Mutating an antibody Fv against a Flavobacterium DUF7674 domain-containing protein

The target, a DUF7674 domain-containing protein from Flavobacterium: MKNQVKSSCAKAVQFAEITKSLIRKGNIIRVKKCLGIAEQLLITGNAETKNVITNIYLFSVSTFITIRNCSISNLFPQTLHKEYIKHINPSGV

The starting Fv, with heavy and light chains each numbered sequentially: VH: QVQLVQSGAEVKKPGASVKVSCKASGYTFTDYNIHWVRQAPGQGLEWMGYINPYNGKTKYNEKFKGKATMTSDTSASTAYMELSSLRSDDTAVYYCARRIPFLLRLDYWGQGTTVTVSS VL: DIVMTQSPSTLSASVGDRVTITCKASQSISKYLAWYQQKPGKAPKLLISDASTLESGVPSRFSGSGSGTEFTLTISSLQPDDFATYFCQQMIKGKITFGQGTKLEIK

The predicted pose of the binder on its target:
Amino acid sequence: MKNQVKSSCAKAVQFAEITKSLIRKGNIIRVKKCLGIAEQLLITGNAETKNVITNIYLFSVSTFITIRNCSISNLFPQTLHKEYIKHINPSGV
Amino acid sequence: QVQLVQSGAEVKKPGASVKVSCKASGYTFTDYNIHWVRQAPGQGLEWMGYINPYNGKTKYNEKFKGKATMTSDTSASTAYMELSSLRSDDTAVYYCARRIPFLLRLDYWGQGTTVTVSS
Amino acid sequence: DIVMTQSPSTLSASVGDRVTITCKASQSISKYLAWYQQKPGKAPKLLISDASTLESGVPSRFSGSGSGTEFTLTISSLQPDDFATYFCQQMIKGKITFGQGTKLEIK
């Protein structure tokens, strides 16, 4: 159980780093694929998977892009976008 | 191959309007914001604003609010900028340029459209 | 708004010279600065992003450095194709501002 949890966290960190690397390279096709995978994991994943995608993957990727204060609605899938909005507006009002 | 092709040069009288087009090819049009930049004769580059063709949202440089209207037609992969109530100081070359999502730079530019406003 | 100030406004140089163009921001923009080259009658071309990253196809004689408020573009050995106007650009908070440009002329 603990080894599987650590593996999920490590995988989410690696997935975020891959996504950020693709963003730096401007490989938008592959960035869209990564965001699509994250979306499916948010929809169909177990509680552990949803937690690491929200709190590790999305936090890392959103921190990377938030400094630019740019619109991101072009590429973010719907569920992932809703979670991103919660990160930048935690009060919800 | 990514390409932005703009409409041809325009000569207009003061008070008229002009609509400049920017047709995109070689990529998914709705994935990238389109920015408009002007350059008056002998001058530097001045950012006018952008449109997000995915959802139609725009952001304007305050200087051009009420002067410029940016739109897009996703079925034609084309962005438009309309300038209203033209004055002689609107004479410039107008460029469209595409922004890489999440990055702070314009990677492909149209060839420019010269708009000349004279009596 | 962030004002981008370039120096010099005009620079005269000979083929083979090493030249440096400076861009100052009115407030910190971290490393988020781009450089563009523009030849007469042509659209600007992106050369450098994130202060120091060369775009694909840009000759290695071009380099950029800096962070915070002061940035430089250097051409290590000037070639005939490099005589052009150079602009710096920032896009913090979704607004773009350009430097006023530096015209690099043959001496």

All structures and outcomes here are computed predictions about the binding interface, and none is measured.

1. Q: What happens on changing heavy proline 101 to isoleucine and light lysine 93 to isoleucine? A: The mutant is computed to be strongly unfavorable relative to the starting design. Heavy Pro101, in CDR-H3, rests against target Ile28 and Leu75, and light Lys93 against target Asn69. The mutant cannot be placed reliably on the target, so its contacts are unknown. Isoleucine is hydrophobic, but may not hold the loop as proline's ring does.

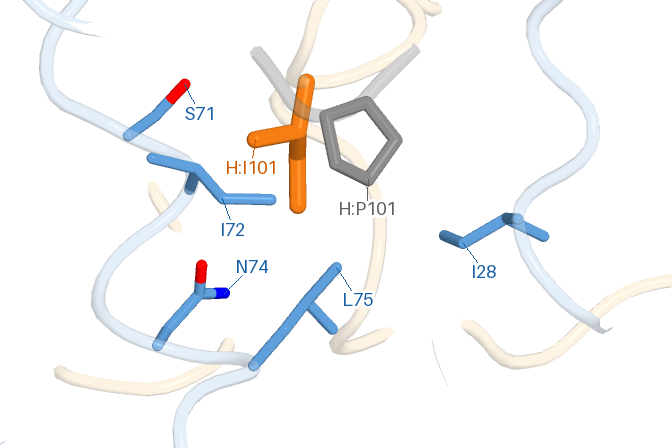
Heavy proline 101 to isoleucine near target Ile28 and Leu75, with the old side chain gray, the new one orange and target residues blue. These views use one predicted model apiece and draw its polar contacts as dashes; the text counts only contacts that most of the models share.

2. Q: What about heavy arginine 99 to valine, proline 101 to phenylalanine and phenylalanine 102 to tyrosine? A: This too is computed to be highly unfavorable, with no dependable binding geometry. Heavy Arg99 only grazes the target, but heavy Phe102 sits among target Ile23, Ile65, Ile72, Leu75 and Phe76. Burying a hydroxyl there could be costly, as could losing the neighboring proline.

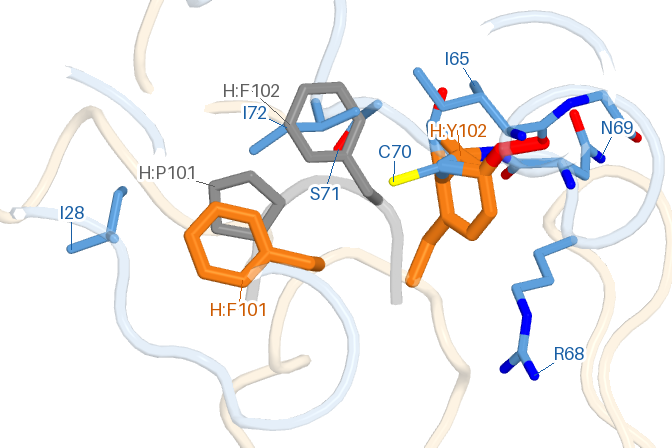
Heavy phenylalanine 102 to tyrosine and proline 101 to phenylalanine, with target Ile28, Ile65 and Ile72.

3. Q: How do heavy tyrosine 54 to arginine, phenylalanine 102 to leucine and leucine 103 to methionine fare? A: Together they are computed to be very unfavorable. Originally heavy Tyr54 lies against target Asn74 and heavy Leu103 against target Ile23; the mutant's placement is uncertain. Leucine may underfill the hydrophobic site of heavy Phe102, though any of the mutations could be responsible.

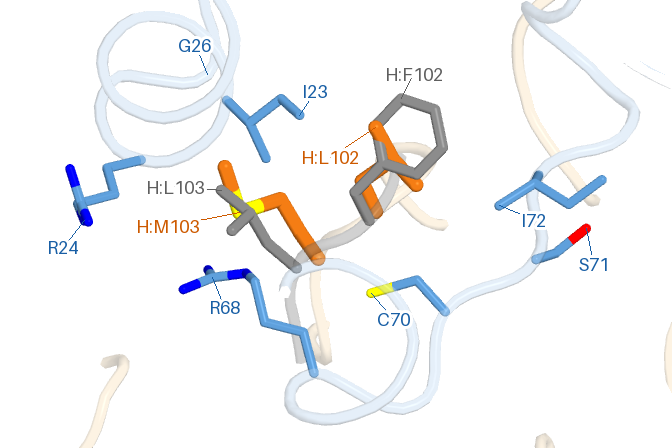
Heavy phenylalanine 102 to leucine and leucine 103 to methionine, with target Ile23, Arg24 and Ile72.

4. Q: What follows from heavy leucine 104 to proline and light tyrosine 32 to phenylalanine? A: The pair is computed to be favorable, and both carry forward in the best design so far. Heavy Leu104 touches target Arg68, whereas the proline meets target Cys70. Light Phe32 keeps the ring's contacts with target Ile67 and Arg68. Light Met91 now also reaches target Cys70, and light Lys93 gains a backbone-to-backbone hydrogen bond with target Asn69, although heavy Asn33 and Asn52 lose their hydrogen bonds to target Asn74. A closer fit around target Cys70 may outweigh those losses.

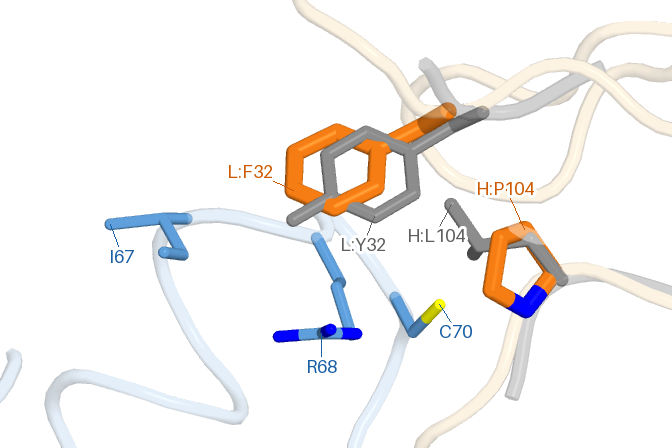
Light tyrosine 32 to phenylalanine and heavy leucine 104 to proline, with target Ile67, Arg68 and Cys70.

5. Q: What comes of heavy tyrosine 54 to lysine, heavy arginine 99 to glycine and light isoleucine 92 to threonine? A: The computed effect is sharply unfavorable. Heavy Tyr54 and light Ile92 contact target Asn74 and Asn69, respectively, and no trustworthy complex shows what replaces that packing. Glycine might also loosen the base of CDR-H3.

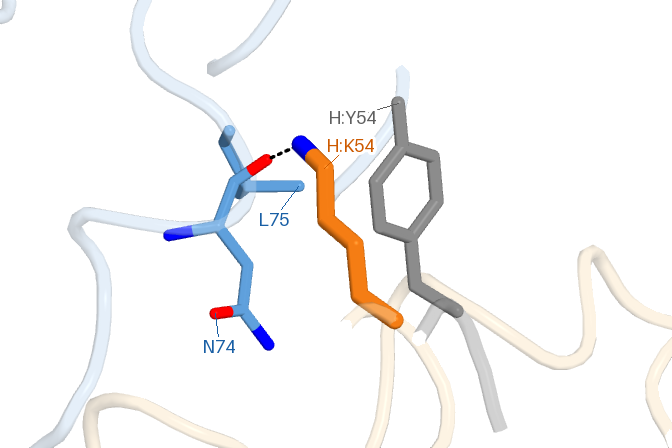
Heavy tyrosine 54 to lysine, with target Asn74 and Leu75.

6. Q: How does the design respond to heavy isoleucine 100 to valine, heavy proline 104 to lysine and light lysine 31 to glutamate? A: The mutant is computed to be strongly unfavorable. Valine, like isoleucine, just brushes target Gly26 and Ile28. Light Glu31 removes a positive charge near target Arg68 but makes no lasting contact. Heavy Lys104 trades target Cys70 for the like-charged Arg68, and the backbone bond to target Asn69 disappears, which may explain the cost.

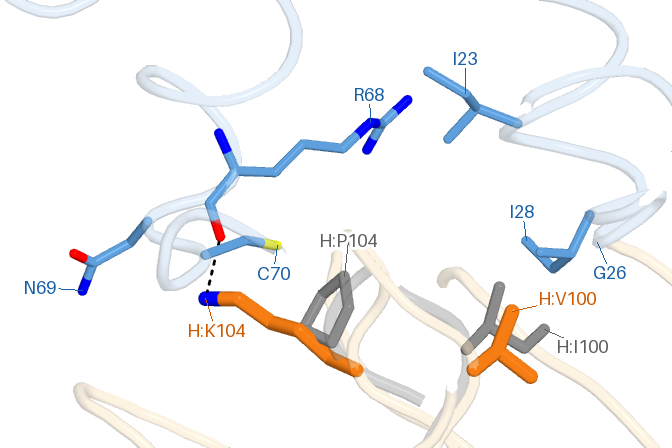
Heavy proline 104 to lysine and isoleucine 100 to valine, with target Ile28, Arg68 and Cys70.

7. Q: What is the effect of heavy phenylalanine 102 to tryptophan, leucine 103 to methionine and arginine 105 to aspartate? A: It is computed to be unfavorable by a wide margin, leaving the new contacts unresolved. Tryptophan may crowd the hydrophobic site, and an aspartate side chain cannot donate the hydrogen bond that heavy Arg105 makes to the backbone of target Arg24.

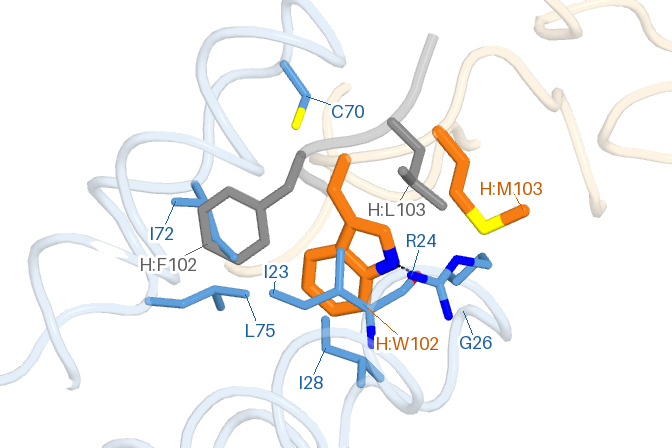
Heavy phenylalanine 102 to tryptophan and leucine 103 to methionine, with target Ile23, Arg24 and Leu75.

8. Q: And heavy aspartate 31 to arginine with heavy tyrosine 32 to tryptophan, in CDR-H1? A: These are computed to be highly unfavorable. Heavy Asp31 forms a salt bridge with target Lys32, while heavy Tyr32 leans on target Ile28. No convincing arrangement emerges for the mutant, but reversing the charge plausibly turns attraction into repulsion.

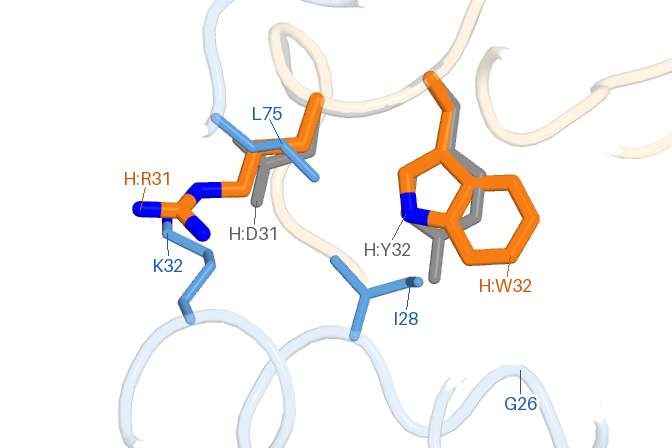
Heavy aspartate 31 to arginine and tyrosine 32 to tryptophan, overlaid on the earlier design's pose, with target Ile28 and Lys32.

9. Q: Where do heavy arginine 99 to serine and proline 101 to isoleucine lead? A: The result is computed to be very unfavorable, without a reliable model of the complex. Every mutant replacing heavy Pro101 fares similarly, suggesting that its rigidity or its fit against target Ile28 and Leu75 matters, although it is never changed alone.

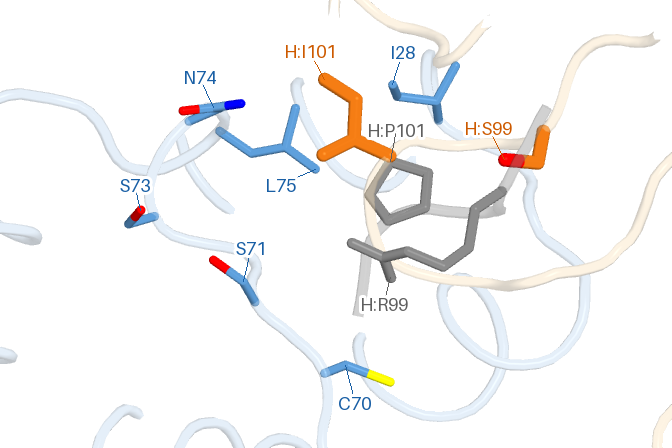
Heavy proline 101 to isoleucine and arginine 99 to serine, with target Ile28, Ser71 and Leu75.

10. Q: What do heavy tyrosine 32 to glutamine and tyrosine 54 to leucine do? A: Their computed effect is strongly unfavorable. The two rings lie against target Ile28 and Asn74, respectively. Where their replacements sit is unclear, but neither offers such a broad, flat packing surface.

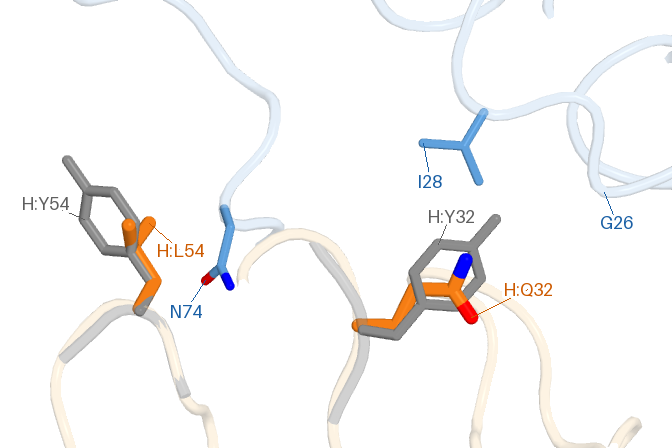
Heavy tyrosine 32 to glutamine and tyrosine 54 to leucine, with target Ile28 and Asn74.

11. Q: How about heavy proline 104 to arginine and light isoleucine 92 to glutamate? A: This mutant is computed to be severely unfavorable and finds no well-defined position. The old residues contact target Cys70 and Asn69, respectively. As in mutant 6, a flexible, positive side chain replaces proline near target Arg68, a possible shared cause.

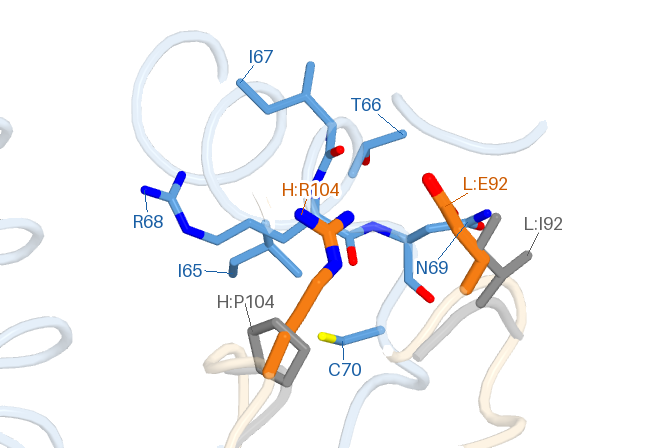
Heavy proline 104 to arginine and light isoleucine 92 to glutamate, overlaid on the earlier design's pose, with target Arg68, Asn69 and Cys70.

12. Q: What happens with heavy asparagine 33 to aspartate, heavy isoleucine 100 to valine and light isoleucine 92 to glutamate? A: Computed to be favorable together, all three join the best design so far. Heavy Asp33 grazes target Ser71, where asparagine has no steady contact, and heavy Val100 still skims target Gly26 and Ile28. Light Glu92 touches target Asn69 less than isoleucine does. These faint contacts explain little, but heavy Asn52 regains its hydrogen bond to target Asn74, so the benefit may be indirect. The valine and glutamate also appear in mutants 6 and 11, respectively, which casts further suspicion on replacing heavy Pro104.

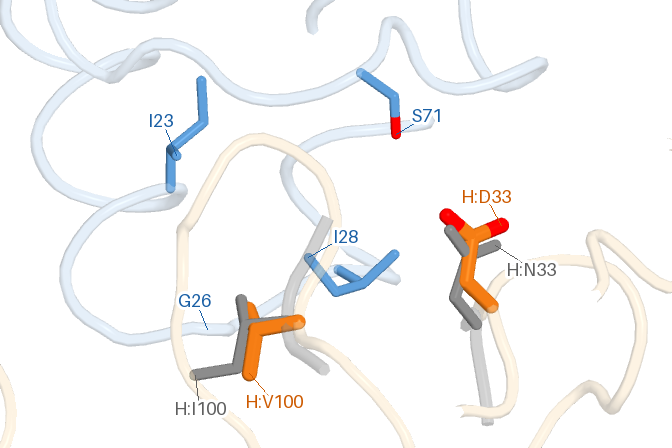
Heavy isoleucine 100 to valine and asparagine 33 to aspartate, with target Gly26, Ile28 and Ser71.

13. Q: What results from heavy aspartate 31 to tyrosine, heavy tyrosine 32 to isoleucine and light glutamate 92 to histidine? A: The combination is computed to be strongly unfavorable, and its contacts cannot be assigned. Light Glu92 has little contact to lose, so the likelier costs are the salt bridge to target Lys32 and the ring against target Ile28.

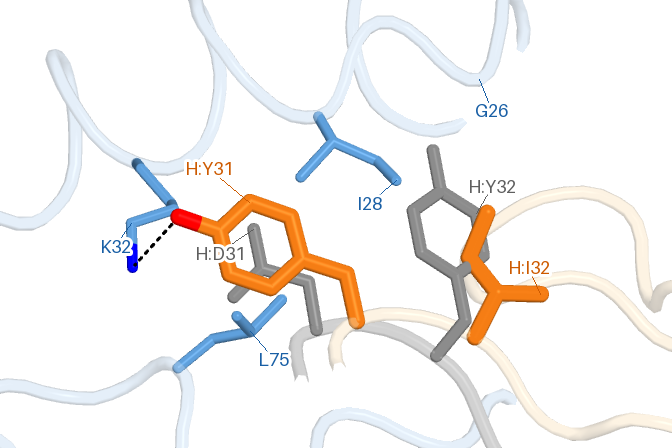
Heavy aspartate 31 to tyrosine and tyrosine 32 to isoleucine, with target Ile28, Lys32 and Leu75.

14. Q: How do heavy tyrosine 54 to phenylalanine and arginine 99 to glutamine compare with the best design so far? A: They are computed to be about neutral and are not kept. Heavy Phe54 still meets target Asn74, suggesting the hydroxyl is dispensable. Glutamine loses the hydrogen bond that heavy Arg99 now makes to target Ser71. Light Asp50 also loses its salt bridge to target Arg68, while heavy Pro104 gains contact with that arginine, perhaps compensating.

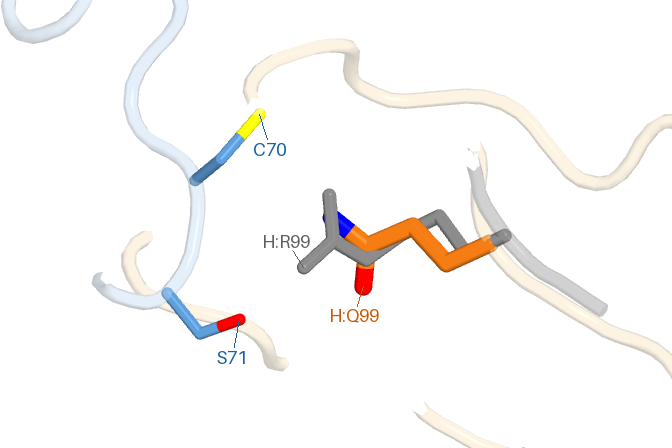
Heavy arginine 99 to glutamine, with target Cys70 and Ser71.

15. Q: What about light phenylalanine 32 to serine and glycine 94 to phenylalanine? A: The pair is computed to be unfavorable. Light Phe32 covers target Ile67 and Arg68, whereas serine scarcely reaches the arginine. Light Phe94 adds packing against target Cys70 and Ser71, but heavy Pro104 leaves that cysteine, and hydrogen bonds to target Asn69 and Asn74 vanish. The added bulk may displace its neighbors.

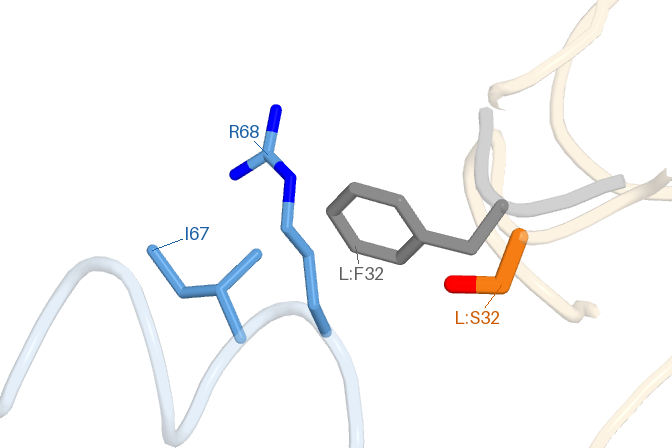
Light phenylalanine 32 to serine, with target Ile67 and Arg68.

16. Q: What follows from heavy tyrosine 50 to glutamine, light methionine 91 to arginine and light glycine 94 to leucine? A: Again the computed outcome is unfavorable. Heavy Gln50 loses a faint contact with target Ser71, and light Arg91 gives up methionine's packing against target Cys70. Light Leu94 settles against target Ser71, yet heavy Asn52 and Arg99 lose their hydrogen bonds and heavy Pro104 its contact. The resemblance to mutant 15 suggests that light position 94 suits a small residue.

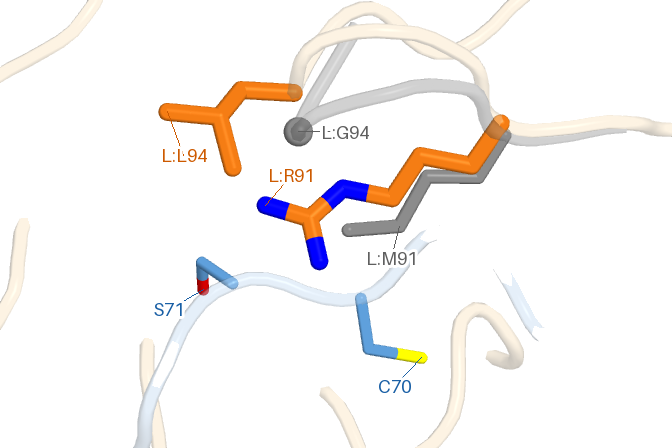
Light methionine 91 to arginine and glycine 94 to leucine, with target Cys70 and Ser71.

17. Q: How do heavy tyrosine 32 to histidine, heavy tyrosine 54 to lysine and light isoleucine 96 to leucine fare? A: They are computed to be unfavorable. Heavy Lys54 keeps contact with target Asn74 and adds a hydrogen bond to its backbone, while neither residue at light position 96 steadily engages the target. The smaller, more polar heavy His32 hardly reaches target Ile28, and that lost packing may outweigh the new bond.

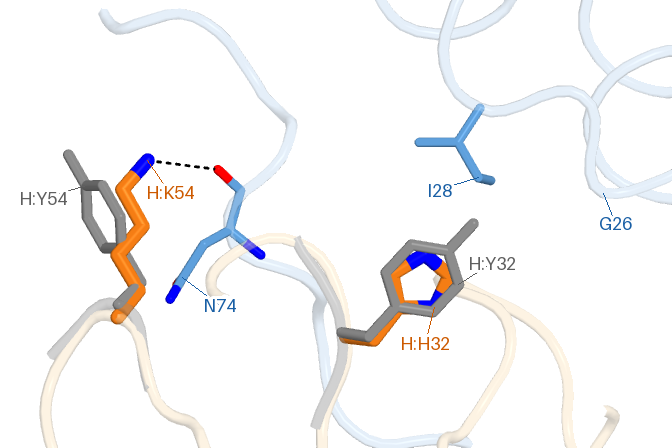
Heavy tyrosine 54 to lysine and tyrosine 32 to histidine, with target Ile28 and Asn74.

The best design overall is mutant 12. It carries heavy asparagine 33 to aspartate, isoleucine 100 to valine and leucine 104 to proline, plus light tyrosine 32 to phenylalanine and isoleucine 92 to glutamate. It is computed to be far more favorable than the start, with moderate confidence in its interface.

Its sequence: VH: QVQLVQSGAEVKKPGASVKVSCKASGYTFTDYDIHWVRQAPGQGLEWMGYINPYNGKTKYNEKFKGKATMTSDTSASTAYMELSSLRSDDTAVYYCARRVPFLPRLDYWGQGTTVTVSS VL: DIVMTQSPSTLSASVGDRVTITCKASQSISKFLAWYQQKPGKAPKLLISDASTLESGVPSRFSGSGSGTEFTLTISSLQPDDFATYFCQQMEKGKITFGQGTKLEIK

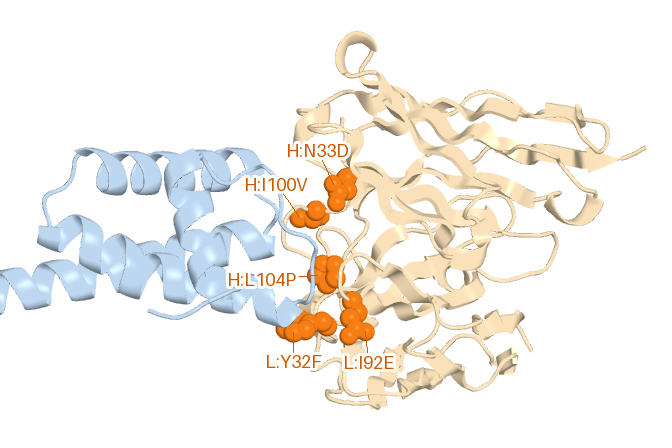
The final complex, with the target pale blue, the binder pale orange and side chains that differ from the start as orange spheres.

Because mutations always come in groups, preferences at single positions are inferences. The predictions favor a hydrophobic CDR-H3: heavy Pro101 against target Ile28 and Leu75, heavy Phe102 among target Ile23, Leu35, Ile65, Leu75 and Phe76, and heavy Leu103 beside target Ile23. They favor heavy Pro104 and light Met91 around target Cys70, and tyrosine or phenylalanine rings at heavy 32, heavy 54 and light 32, facing target Ile28, Asn74 and Arg68, respectively.

Around this packing, the favored design pairs heavy Asp31 with target Lys32 and light Asp50 with target Arg68. It also makes hydrogen bonds through heavy Asn52, Arg99 and Arg105 and the backbone of light Lys93, though the heavy Arg99 and light Asp50 interactions appear replaceable. The predictions lean against replacing heavy Pro101 or Phe102, removing the acid at heavy 31, putting positive charge at heavy 104, or adding bulk at light 94.